Researcher: The target is a carrier domain-containing protein from Mycobacteriales, possibly just one domain of it: MGSTNDAVTNIVIDELELEETIDSVDVDADLIDEYEADSLGLIQVLARLNKEIGVKIPRDQAGGLTTIRKIWDRVNTDLVASAS

The starting binder is a nanobody: QVQLVESGGGLVQAGGSLRLSCAASGRINSGYAIGWFRQAQGKEREFVATIALRDGSTYYTNSVKGRFTISRDDATNTVYLQMNSLKPEDTAIYYCAASRVLGGIISLSPLGYGYWGQGTQVTVSS

The two are predicted to dock like this:
């Protein structure tokens, strides 16, 4: 749980250039409203999730991933599904 | 954050009409799409219709084309679903949902929508 979530959180912090650490970031904050995420940054997050974690999320579904916690949940769900 | 409140659901006879409203508030702008999904008892939530706020483009599932019309009021951030020629098969809980449109791609999947209302029941009697 923690190491996968930490990897996801680091990808989000890096690609969105958040002034946060894993320990300081609000995982329930709206990435667009609170952290001012733009389309390019969010698409780059999806690309790194694929490259580094092996989870491929269709680009048309990125608009549903409005918080880090939602990205955690989606990644963990997709990893379980692929292991089946 | 975006908040969505549905209204206008109810009981109607087959062949009748209802208009659903979705009042959107919070940080919503032209970069969003607002759509309607429905969930019949024992079934998965399914796409009904969506409207892109940037250019007013509309998308419908095949079973409602010609009967349902999605529209918006730009002044009030309210989206409407006019449902005509209602059938018992349209009976469901109808949810309003919003999605930030990324890369110009409008989602027709519930997974593409990050903000949801509470739902309003529509029951169509034969």
């Amino acid at each position: 749980m923690g190491s996968t979530n930490d990897a996801v959180t680091n990808i989000v912090i890096d690609e969105l250039e958040l002034e946060e650490t894993i320990d300081s970031v609000d995982v329930d904050a709206d990435l667009i409203d609170e952290y001012e995420a733009d389309s390019l940054g969010l698409i780059q997050v999806l690309a790194r999730l694929n490259k580094e974690i092996g989870v491929k999320i269709p680009r048309d579904q990125a608009g549903g991933l409005t918080t880090i916690r939602k990205i955690w949940d989606r990644v963990n769900t997709d990893l379980v599904a692929s292991a089946s | 954050q975006v908040q969505l409140v549905e209204s206008g659901g109810g009981l109607v006879q087959a062949g009748g009409s209802l208009r659903l409203s979705c009042a959107a508030s919070g940080r919503i702008n032209s970069g969003y799409a607002i759509g309607w999904f429905r969930q019949a008892q024992g079934k998965e939530r399914e796409f009904v219709a969506t409207i892109a706020l940037r250019d007013g483009s509309t998308y419908y599932t095949n079973s409602v084309k010609g009967r349902f019309t999605i529209s918006r009021d730009d002044a009030t951030n309210t989206v409407y679903l006019q449902m005509n020629s209602l059938k018992p098969e349209d009976t469901a809980i109808y949810y309003c949902a919003a999605s930030r449109v990324l890369g110009g791609i409008i989602s027709l999947s519930p997974l593409g929508y990050g903000y949801w209302g509470q739902g309003t029941q529509v029951t169509v009697s034969s």

How does it sit?

Modeller: Every structure and change in binding here is computed, not measured. Numbering runs sequentially along each chain, with no antibody scheme.

CDR3 makes most of the contacts. Its Arg100 rests on target Ile32, and Leu102 on target Ser39, Leu42 and Ala62. Binder Ile105, Ser107, Leu111 and Gly112 follow the target's helical stretch from Asp60 to Gly64, while Gly114 and Tyr115 hydrogen-bond to target Lys70 and Asp30, respectively. Framework Gln1 and CDR1 Arg27 meet target Asp33.

Researcher: Binder Gly112 shares a backbone hydrogen bond with target Gly64. Up, down or flat: where does G112Q send predicted binding?

Modeller: Far down. The mutant has no reliable pose. This close backbone approach may leave no room for a side chain.

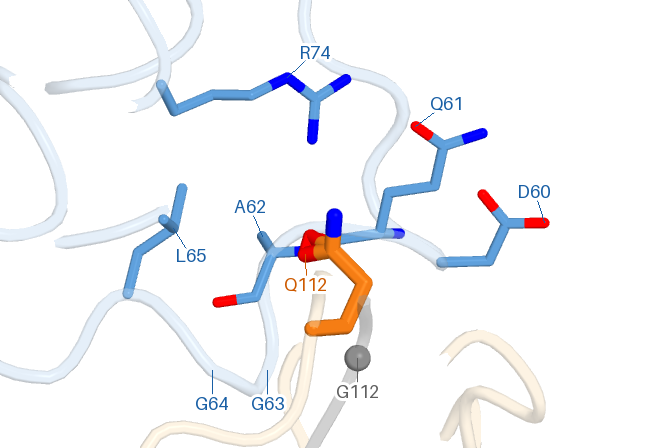
G112Q near target Asp60 to Leu65 and Arg74, with the old residue gray, the new orange and the target's residues blue. Throughout, dashed lines are the polar contacts of just the one model drawn; a bond that most other predictions lack is treated as absent in the text.

Researcher: Next door, binder Tyr113 only grazes target Gly64. How's binding affected by Y113L?

Modeller: Very negatively, in the prediction, with no dependable pose. So slight a contact doesn't explain that; perhaps tyrosine supports the shape of CDR3.

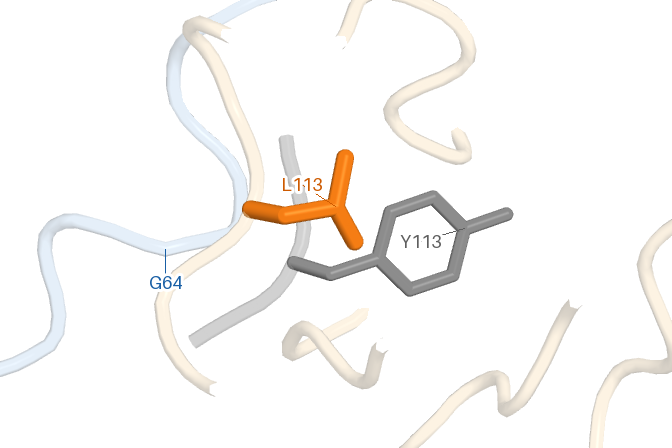
Y113L beside target Gly64.

Researcher: Binder Leu102 lies against target Ser39, Leu42 and Ala62. Does binding get worse or better with L102F?

Modeller: Better, as predicted here, so this becomes the parent for further mutations. Phenylalanine keeps those contacts and adds target Gly63, which also gains a backbone hydrogen bond with binder Gly114. The ring probably fills this partly nonpolar patch more fully.

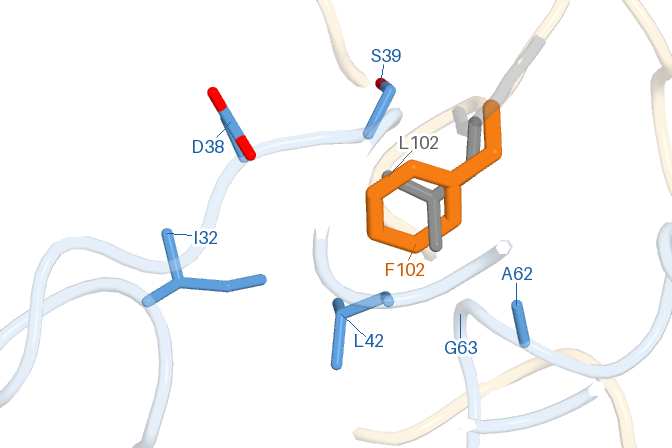
L102F among target Ile32, Asp38, Ser39, Leu42, Ala62 and Gly63.

Researcher: In CDR3, Arg100 touches target Ile32 and Gly103 brushes target Ser39. Is R100F+G103L a better binder than the parent?

Modeller: Yes, it's predicted to be, and both mutations are kept. Phe100 stays on target Ile32. Leu103 meets target Ser39 and Ile43, hydrogen-bonding to the serine through its backbone, though binder Ser107 loses its bond to the target Asp60 side chain. Nonpolar groups plausibly suit the two isoleucines, but neither mutation can be credited alone.

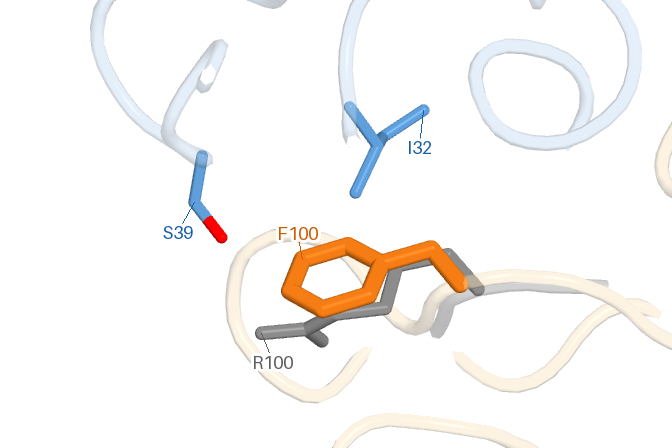
R100F with target Ile32 and Ser39.

Researcher: Binder Phe102 now touches target Ile32, Asp38, Ser39, Leu42, Ala62 and Gly63, and the backbone of binder Gly114 bonds to target Gly63 and Lys70. Compared with the parent, does F102L+G114L improve binding?

Modeller: No, computed binding declines sharply, and no clear pose emerges. Leucine at 102 permits a pose in the starting design, so crowding at 114 is a suspect, but the pair doesn't separate them.

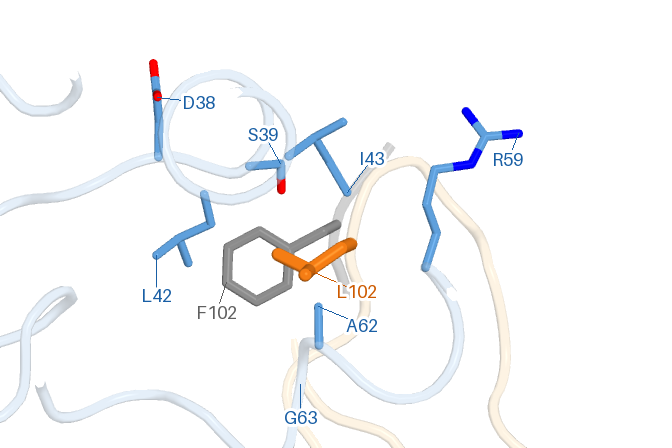
F102L amid target residues including Ser39, Leu42, Ile43 and Ala62.

Researcher: Take that same Gly114, with its backbone bonds. Is binding increased, decreased or unchanged by G114N?

Modeller: Greatly decreased, by prediction. Asparagine lies against target Gly63 and Gly64 and hydrogen-bonds to Thr66 and the Gly63 backbone, while binder Ser107 regains its lost bond. However, binder Gly112 and Gln1 lose their bonds to target Gly64 and Asp33, and binder Tyr115 stops packing against target Asp30. Fitting asparagine seems to displace its neighbours.

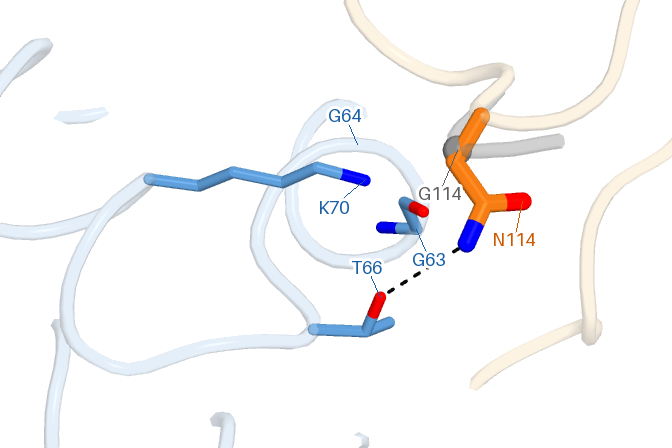
G114N with target Gly63, Gly64, Thr66 and Lys70.

Researcher: Binder Phe102 covers the patch around target Leu42, and binder Gly112 bonds to target Gly64. Up, down or flat for F102W+G112Y?

Modeller: Predicted binding goes far down, without a trustworthy pose. Either larger side chain could be obstructing the fit.

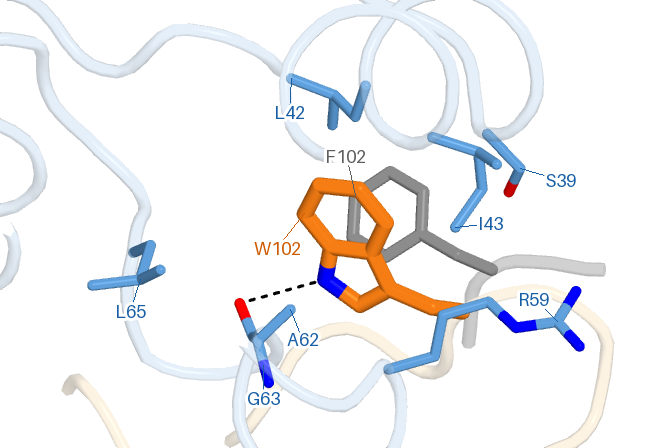
F102W near target residues including Ser39, Leu42, Arg59 and Leu65.

Researcher: How's binding affected by G112H, at the binder glycine paired with target Gly64?

Modeller: Very negatively, as modelled. No convincing placement emerges, so histidine may pose the same problem of space as glutamine.

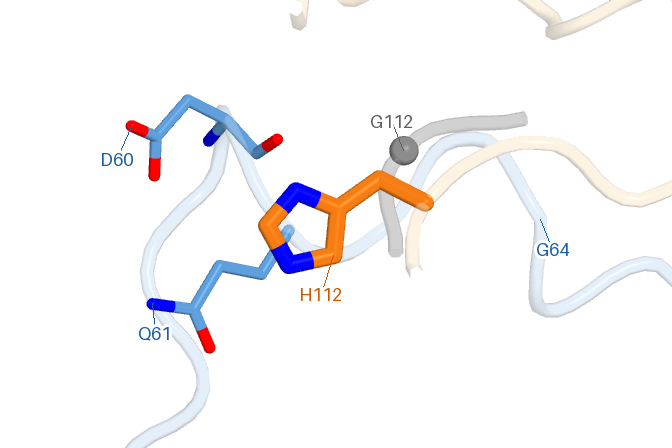
G112H beside target Asp60, Gln61 and Gly64.

Researcher: And G112Y alone, at that same backbone contact: worse or better?

Modeller: Much worse, the prediction says, again with no settled pose. This mutation suffices to spoil the earlier pair, leaving tryptophan's effect at 102 unknown. Position 112 probably needs glycine's small size or backbone freedom.

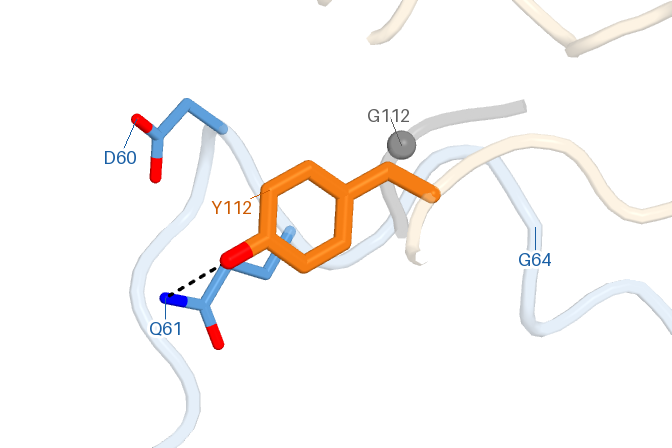
G112Y beside target Asp60, Gln61 and Gly64.

Researcher: In CDR1, Tyr32 just skims the target's Ile32. Is Y32S a better binder than the parent?

Modeller: No, it's expected to be far poorer, and its placement is uncertain. The faint contact hardly accounts for that; the ring might brace the binder's loops.

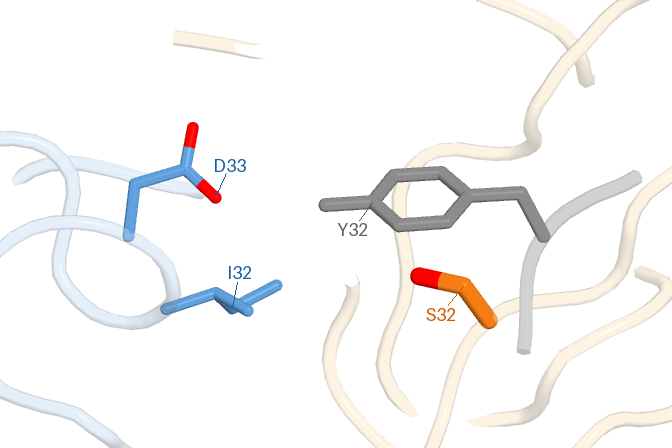
Y32S near target Ile32 and Asp33.

Researcher: Binder Leu103 sits on target Ser39 and Ile43, with a backbone bond to the serine. Does L103F improve on the parent?

Modeller: No, predicted binding is on a par, so leucine stays. Phenylalanine keeps the packing and reaches target Arg59 but loses the hydrogen bond, possibly an even trade.

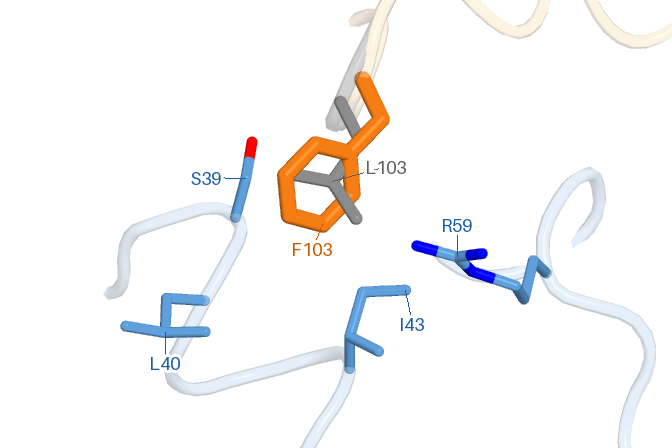
L103F with target Ser39, Leu40, Ile43 and Arg59.

Researcher: CDR3 Ser107 touches target Asp60 and hydrogen-bonds to its backbone. Is binding increased, decreased or unchanged with S107T?

Modeller: Decreased, in the prediction. Threonine makes the same contacts, so they offer no explanation. Its extra methyl may sit awkwardly in the loop.

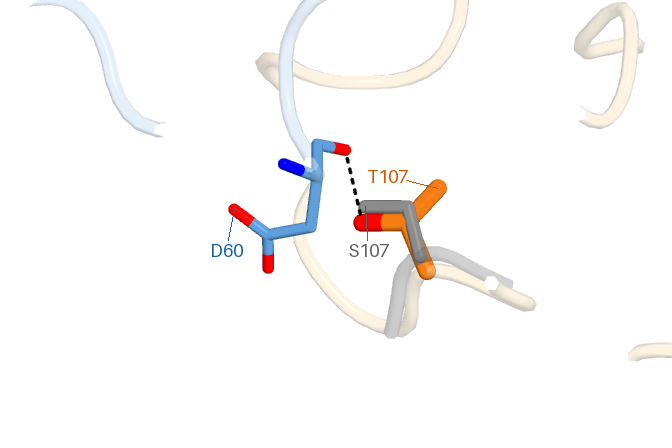
S107T beside target Asp60.

Researcher: CDR3 Ser99 scarcely reaches target Gly63. Up, down or flat for S99N?

Modeller: Computed binding goes far down. Asparagine actually packs against that glycine, so the contacts leave the drop unexplained. A larger polar group might strain the base of CDR3.

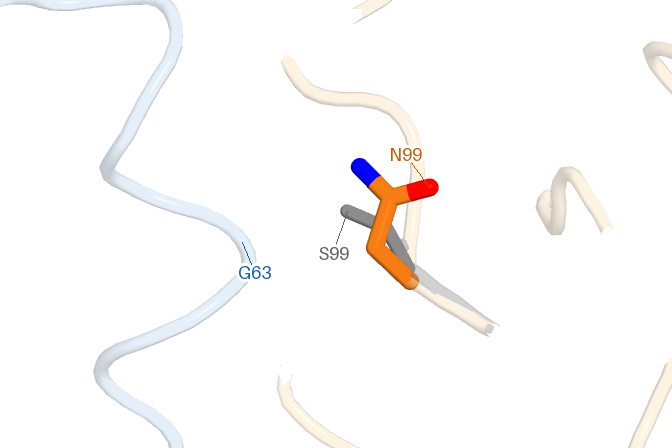
S99N beside target Gly63.

Researcher: Binder Tyr113 lightly brushes target Gly63 and Gly64 in this parent. How's binding affected by Y113H?

Modeller: Very negatively, by prediction. Histidine brushes the same glycines, but binder Arg27 loses a salt bridge to target Asp33, and binder Ser107 its packing on target Asp60. With leucine also disfavored, tyrosine may be holding the loop in a shape that distant contacts depend on.

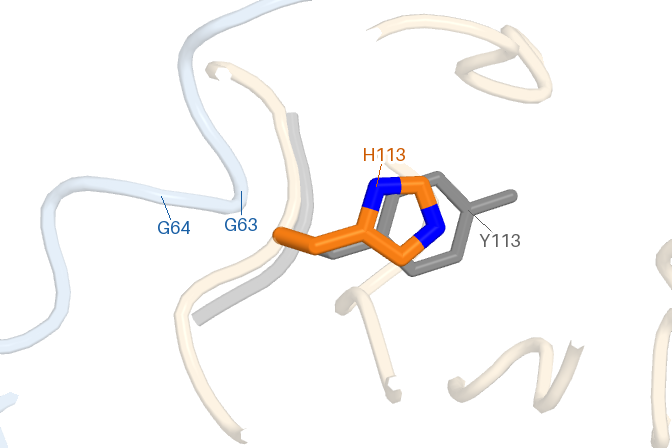
Y113H near target Gly63 and Gly64.

Researcher: Back to binder Gly114, whose backbone bonds to target Gly63 and Lys70. Worse or better with G114Y?

Modeller: Much worse, as modelled, with no credible pose. The ring is probably too large for a position so near the target.

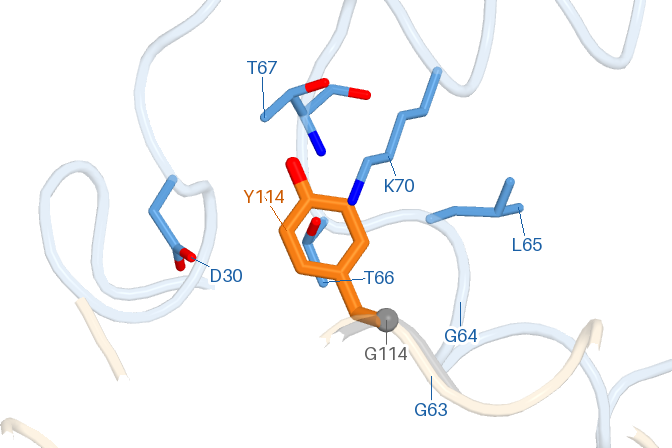
G114Y laid onto the parent's pose, near target residues including Asp30, Gly63, Thr66 and Lys70.

Researcher: Binder Leu103 contacts target Ser39 and Ile43, while CDR3 Ser109 grazes target Gln61. Is L103F+S109F a better binder than the parent?

Modeller: No, it's predicted to be far poorer. Phe103 again trades its hydrogen bond for contact with target Arg59. Phe109 settles on target Asp60, where binder Ser107 loses its packing. Since L103F alone is about neutral, S109F or the combination is the likely cause; an aromatic ring is a poor partner for a carboxylate.

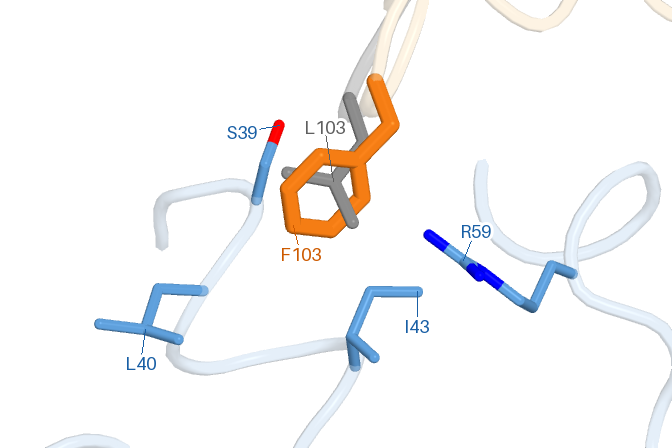
L103F in the double mutant, with target Ser39, Leu40, Ile43 and Arg59.

Researcher: CDR1 Asn29 has no consistent contact with the target. Compared with the parent, does N29S improve binding?

Modeller: Yes, predicted binding improves, making this the new parent. The Ser29 backbone hydrogen-bonds to target Asp33, which gives up its bond to binder Gln1 and its packing and salt bridge with binder Arg27. Binder Tyr32 now bonds to target Asp30 and rests on target Ile32 and Thr66. The smaller residue seems to let CDR1 reseat.

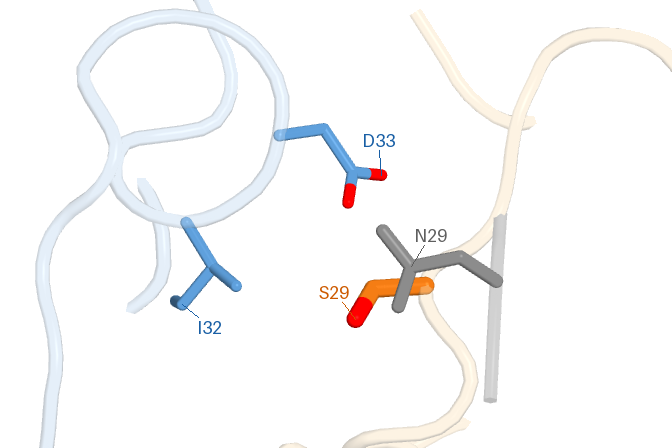
N29S near target Ile32 and Asp33, with the old binder laid onto the new pose.

Researcher: In this parent, binder Gly114 only skims target Gly63, Gly64 and Lys70. Is binding increased, decreased or unchanged by G114A?

Modeller: Increased, in the prediction, and the mutation is kept. Alanine nestles against target Gly64, Thr66 and Lys70, with a backbone bond to the lysine. Binder Tyr115 shifts its packing from target Thr66 to Lys70. A methyl probably fills a gap too small for larger groups, although those mutants come from an earlier parent.

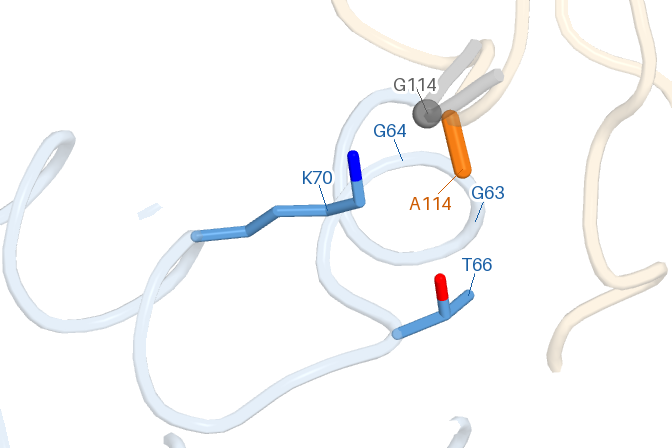
G114A with target Gly63, Gly64, Thr66 and Lys70.

Researcher: Which design comes out best overall?

Modeller: The one carrying N29S+R100F+L102F+G103L+G114A. It is predicted to bind far better than the start, with a well-defined modelled interface: QVQLVESGGGLVQAGGSLRLSCAASGRISSGYAIGWFRQAQGKEREFVATIALRDGSTYYTNSVKGRFTISRDDATNTVYLQMNSLKPEDTAIYYCAASFVFLGIISLSPLGYAYWGQGTQVTVSS

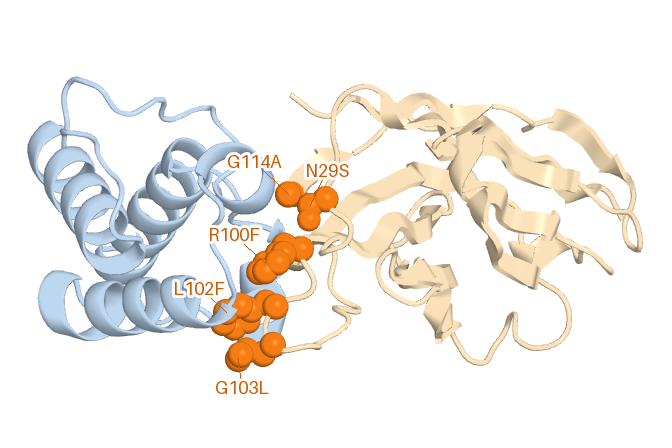
The whole final complex, with the target pale blue, the binder pale orange and side chains that differ from the start as orange spheres.

Researcher: So what does this target want from a binder?

Modeller: The predictions favor nonpolar CDR3 side chains on its helical surface: Phe100 against target Ile32 and Leu42, Phe102 among target Leu42, Ile43, Leu46 and Ala62, and leucine or phenylalanine at 103 over target Ile43.

Around these they favor hydrogen bonds, from the backbone of a small binder Ser29 to target Asp33, from binder Tyr32 and Tyr115 to target Asp30, and from binder Ser107 to the backbone of target Asp60. Near target Gly64, they favor a close approach through binder Gly112 and Ala114.

On the binder, they argue against replacing Gly112, going larger than alanine at 114, enlarging Ser99 or Ser107, and probably adding a ring at 109. They also favor keeping Tyr32 and Tyr113, even in poses where those rings hardly meet the target.